Q: The target is a DUF302 domain-containing protein from Alphaproteobacteria: MQRFMSILAILGLAAGSAQALEPRDGWVVHDTGKSYADLVEAVRDAVKGAPIAIVTQASASDGARMQGHEIPGNRVFGLYRNDYARRMLAASVASGIEAPIRIYVTEDDDGTASLSYRTPTVVFTPYFDEGGEALRELATELDGVFENVAKTAISE

The starting design is an 87-residue minibinder: EEEFDVSSADELREVIRQIRPEFIDDIVLNSVVDQIVSVGEGSSLVLEVYDEDDGEPIITFFVYREDGVLYIQVEPDGRKYLITLRQ

Where do they meet?

A: The binder's second strand pairs with the target strand running from Val55 to Ser59. Its second helix covers a largely nonpolar patch around target Tyr80 and Leu89, and its third strand meets a target helix at Met66 and Gln67. All structures and binding effects here are computed, not measured, and may be mistaken.

Q: What happens on changing binder isoleucine 27 to leucine and phenylalanine 62 to tyrosine?

A: The calculation is indifferent, so the start remains the running best. In the second helix, Leu27 keeps target Tyr80 and Leu89 while trading Ala99 for Gly96. On the third strand, either aromatic ring rests against target Met66.

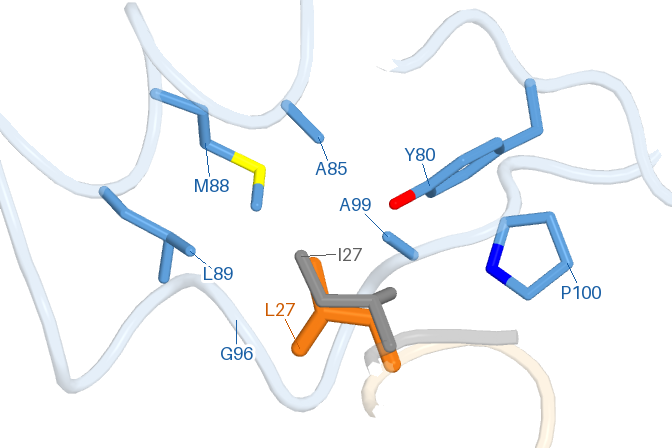
Isoleucine 27 (gray) to leucine (orange), with target residues including Tyr80, Leu89 and Gly96 in blue. The close-ups each come from a single predicted structure, whose polar contacts are dashed; some don't hold up in repeat predictions, and the text doesn't count them.

Q: And phenylalanine 62 to tyrosine with valine 63 to isoleucine?

A: This mutant is neither favored nor disfavored. Tyr62 still meets target Met66, and its strand neighbor makes no lasting target contact as valine or isoleucine.

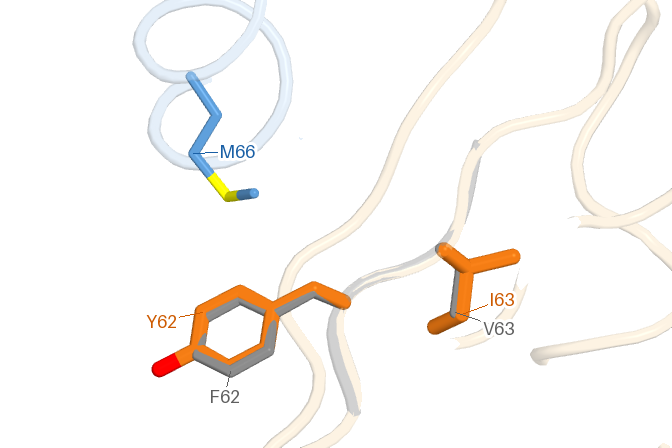
Phenylalanine 62 to tyrosine and valine 63 to isoleucine, with target Met66.

Q: What about valine 28 to glutamate and phenylalanine 62 to histidine?

A: The calculation strongly disfavors them. Glu28, in the second helix, lies against target Val55 and Tyr80 as valine does, and His62 keeps target Met66. Burying a charge on that nonpolar surface is probably costly, though the more polar histidine may contribute.

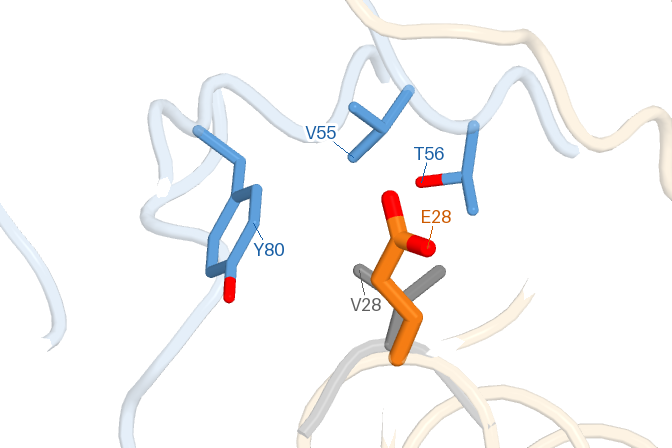
Valine 28 to glutamate, with target Val55, Thr56 and Tyr80.

Q: How do glutamate 14 to aspartate and glutamine 73 to lysine fare?

A: Predicted binding is about the same. These positions, in the first helix and fourth strand, have no steady hold on the target before or after.

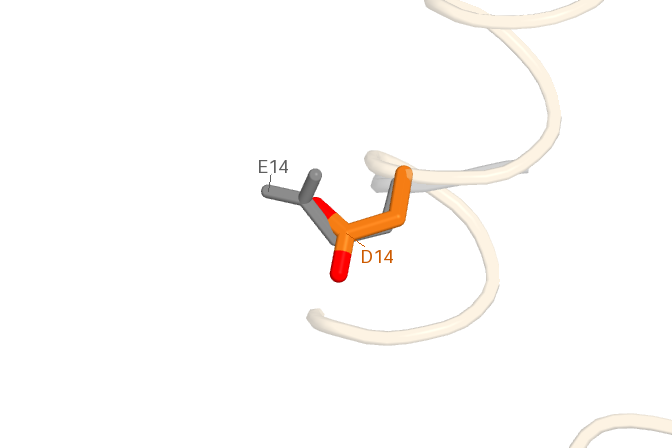
Glutamate 14 to aspartate, with no target residue near enough to draw.

Q: On the second strand, what of glutamate 48 to aspartate and tyrosine 50 to histidine?

A: The calculation has no real preference. The shorter Asp48 loses the salt bridge to target Arg75, while His50 shifts some packing from target Gln57 to Thr56. Both keep their backbone hydrogen bonds, which may explain the tolerance.

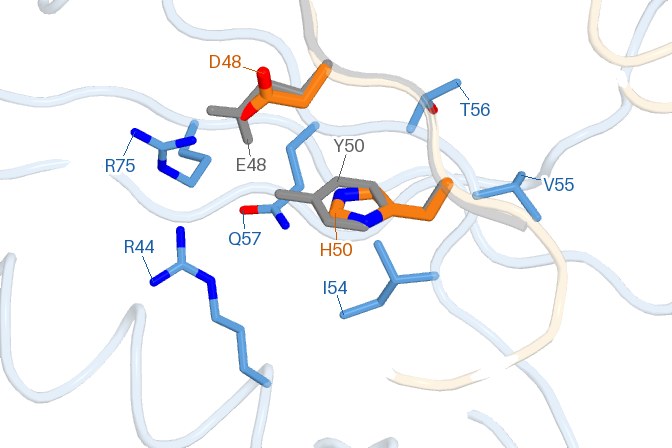
Tyrosine 50 to histidine and glutamate 48 to aspartate, with target Val55, Thr56, Gln57 and Arg75.

Q: And valine 28 to tyrosine with valine 49 to alanine?

A: That pair is heavily disfavored. Tyr28 hydrogen-bonds to the backbone of target Val55 and reaches Thr56, but leaves Tyr80. Binder Tyr50 also gains target Thr56, while its strand neighbor 49 only grazes the target either way. The bulky ring may fit poorly, or alanine may loosen the binder's own packing.

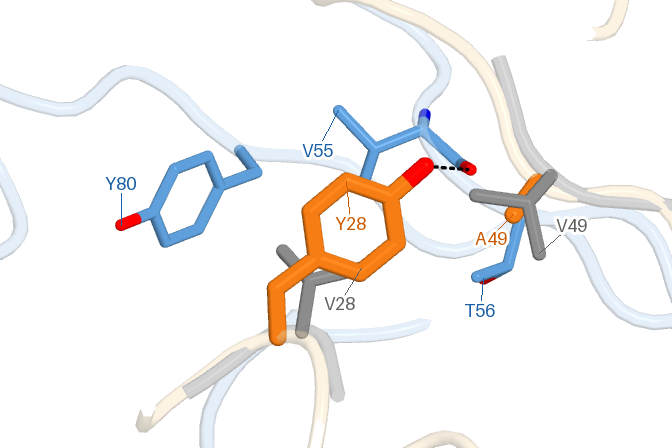
Valine 28 to tyrosine and valine 49 to alanine, with target Val55, Thr56 and Tyr80.

Q: What comes of leucine 47 to phenylalanine and phenylalanine 62 to leucine?

A: The mutant is disfavored by the calculation. On the pairing strand, Phe47 keeps target Ala58 and adds Thr56, and Leu62 still touches target Met66. The contacts show no loss, but a ring could crowd the paired strands, or leucine could cover the methionine less well.

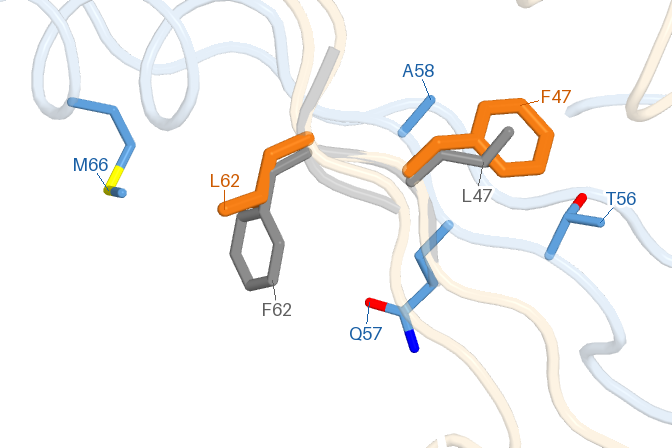
Leucine 47 to phenylalanine and phenylalanine 62 to leucine, with target Thr56, Ala58 and Met66.

Q: How about serine 31 to leucine and phenylalanine 62 to arginine?

A: These are disfavored by a wide margin. Leu31, in the second helix, stays against target Pro100 and Arg62 against target Met66, while binder Ile27 loses target Ala99. Extra bulk might displace the helix, and a charged arginine may suit methionine poorly.

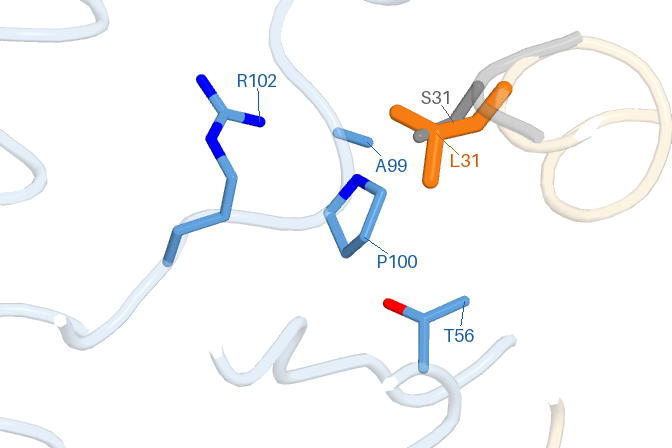
Serine 31 to leucine, with target Ala99 and Pro100.

Q: And arginine 20 to tyrosine with isoleucine 27 to leucine?

A: It comes out level with the running best. Loop position 20 has no regular target partner in either form, and Leu27 again exchanges target Ala99 for Gly96.

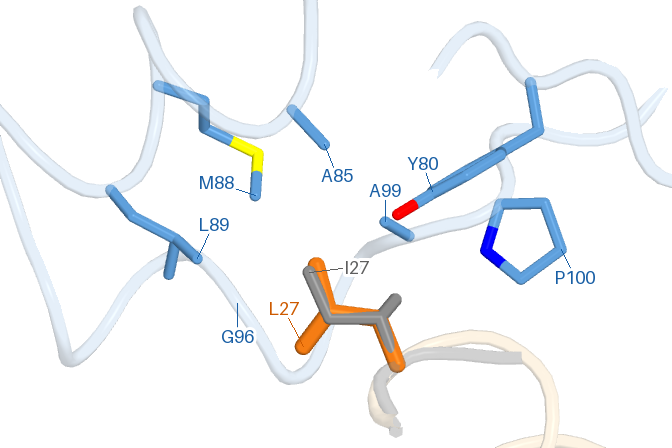
Isoleucine 27 to leucine, with target Tyr80, Leu89, Gly96 and Ala99.

Q: What do aspartate 25 to isoleucine and tyrosine 64 to serine do?

A: The calculation disfavors them. In its loop, Ile25 still leans on target Tyr80 but cannot make aspartate's hydrogen bonds to Tyr80 and Asn82. On the third strand, little Ser64 scarcely reaches target Gln67, which tyrosine lies against. Either loss could outweigh the contacts gained by binder Ser44 and Glu52.

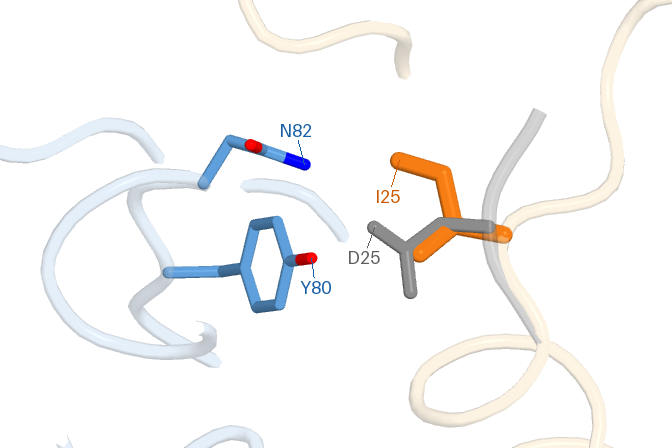
Aspartate 25 to isoleucine, with target Tyr80 and Asn82.

Q: What about isoleucine 27 to phenylalanine and tyrosine 64 to leucine?

A: This mutant is strongly disfavored. Phe27 reaches target Tyr80, Leu89 and Gly96, as leucine does, and Leu64 keeps target Gln67, but binder Leu45 loses target Ala60. The ring may be too large for the patch, although the swap at 64 could also be responsible.

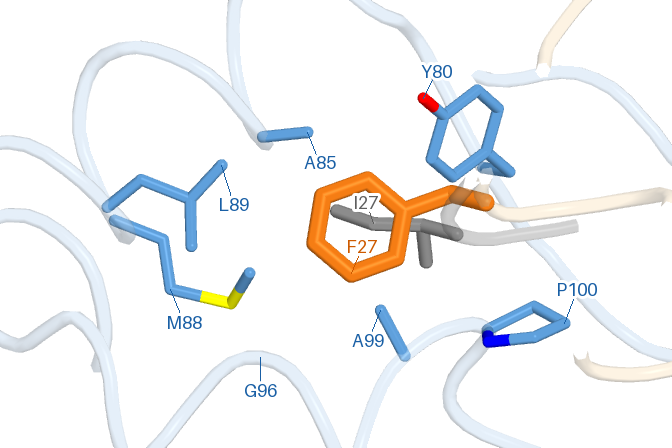
Isoleucine 27 to phenylalanine, with target Tyr80, Leu89 and Gly96.

Q: And glutamate 1 to proline with isoleucine 27 to leucine?

A: The calculation favors this mutant, which becomes the running best with both swaps. Leu27 again touches target Gly96 in place of Ala99, and binder Tyr50 picks up target Thr56. The terminal residue has no steady target contact either way. Since the earlier Leu27 mutants are neutral, the proline or the combination may matter, but the contacts do not settle why.

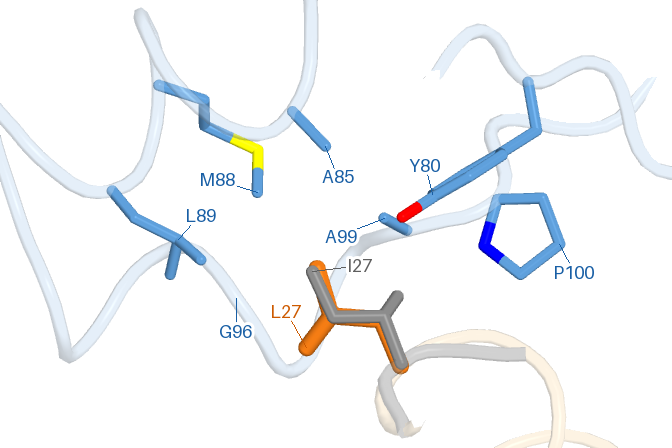
Isoleucine 27 to leucine, with target Tyr80, Leu89, Gly96 and Ala99.

Q: From there, what of valine 46 to glutamine and leucine 47 to phenylalanine?

A: They are disfavored. On the pairing strand, Gln46 preserves the backbone bond to target Ser59 and the contact with Asp62. Phe47 again adds target Thr56, while binder Glu48 loses its salt bridge to target Arg75. Both Phe47 mutants fall behind, which suggests crowding, though neither isolates that swap.

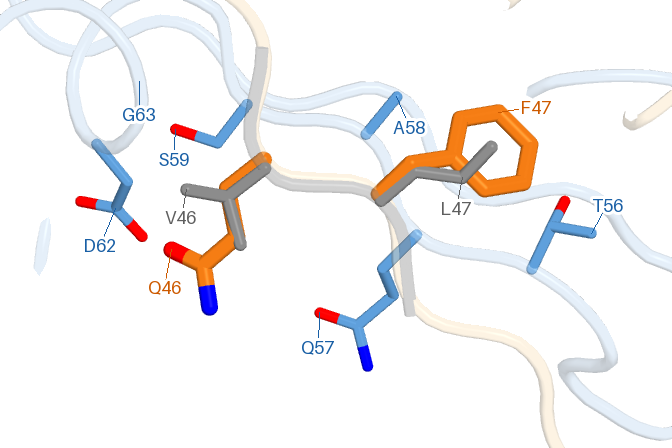
Valine 46 to glutamine and leucine 47 to phenylalanine, with target Thr56, Ala58, Ser59 and Asp62.

Q: How do serine 44 to proline and proline 57 to leucine fare?

A: The pair is favored by the calculation, and both loop swaps join the running best. Pro44 gives up serine's hydrogen bonds to the target backbone at Gly63 and Ala64 but stays against Gly63 and Gln67. Binder Phe62 gains target Gly63 and Gln67, and binder Glu52 settles against target Asn82. Binder Tyr50 loses target Thr56 and its hydrogen bond to Gln57. Proline may stiffen the loop in a shape that fits the target helix, though binder position 57, without steady target contact before or after, could act through the fold.

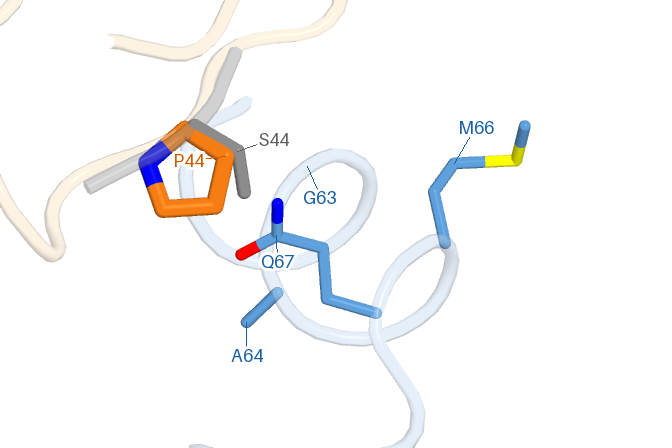
Serine 44 to proline, with target Gly63, Ala64, Met66 and Gln67.

Q: And leucine 27 to lysine with glutamate 48 to tyrosine?

A: The calculation disfavors this mutant, so the running best stands. Lys27 keeps leucine's partners but brings a charge to the nonpolar patch. Tyr48 retains its backbone bond and trades the salt bridge with target Arg75 for packing against Gln57 and a hydrogen bond to Asp62. Binder Leu45 loses target Ala60. Because the Asp48 mutant tolerates losing that bridge, lysine seems the likelier cause.

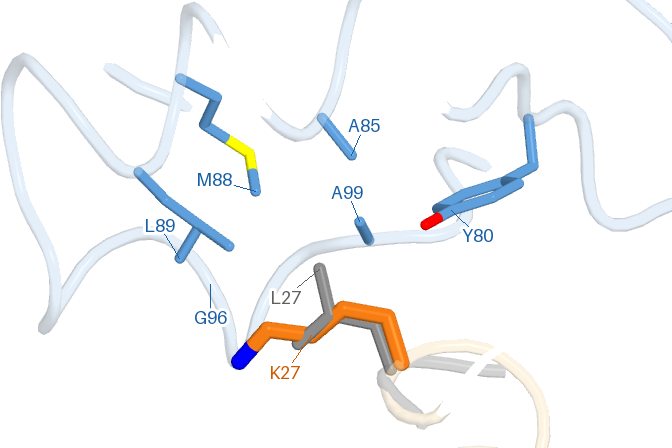
Leucine 27 to lysine, with target Tyr80, Leu89 and Gly96.

Q: Which design is best overall?

A: The one carrying glutamate 1 to proline, isoleucine 27 to leucine, serine 44 to proline and proline 57 to leucine. It is strongly favored over the start, with a confidently predicted interface. Its sequence is: PEEFDVSSADELREVIRQIRPEFIDDLVLNSVVDQIVSVGEGSPLVLEVYDEDDGELIITFFVYREDGVLYIQVEPDGRKYLITLRQ

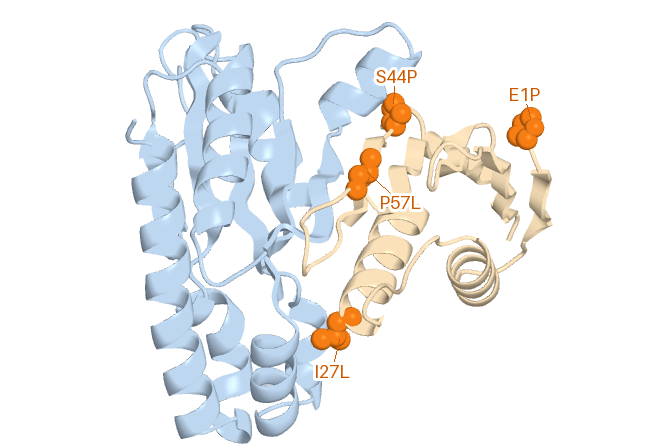
The final complex, with the target pale blue, the binder pale orange and the changed side chains as orange spheres.

Q: What does this target want from a binder?

A: The predictions favor a strand whose backbone, at binder Val46, Glu48 and Tyr50, pairs with target Ser59, Gln57 and Val55, with leucines at binder positions 45 and 47 covering target Ala58. Around target Tyr80, they favor modest aliphatic side chains, Leu27 or Ile27 and Val28, flanked by binder Asp25 and Glu52 as hydrogen-bond partners. Against the target's Met66 helix, they favor phenylalanine or tyrosine at binder position 62, and Pro44, at least alongside Leu57.

Mutants with a charge or a large ring at binder position 27 or 28, a ring at 47, bulk at 31, or a replacement for Asp25 or Tyr64 are disfavored, as are those with histidine, leucine or arginine at 62. Every swap comes paired with another, so these preferences for single positions remain inferences.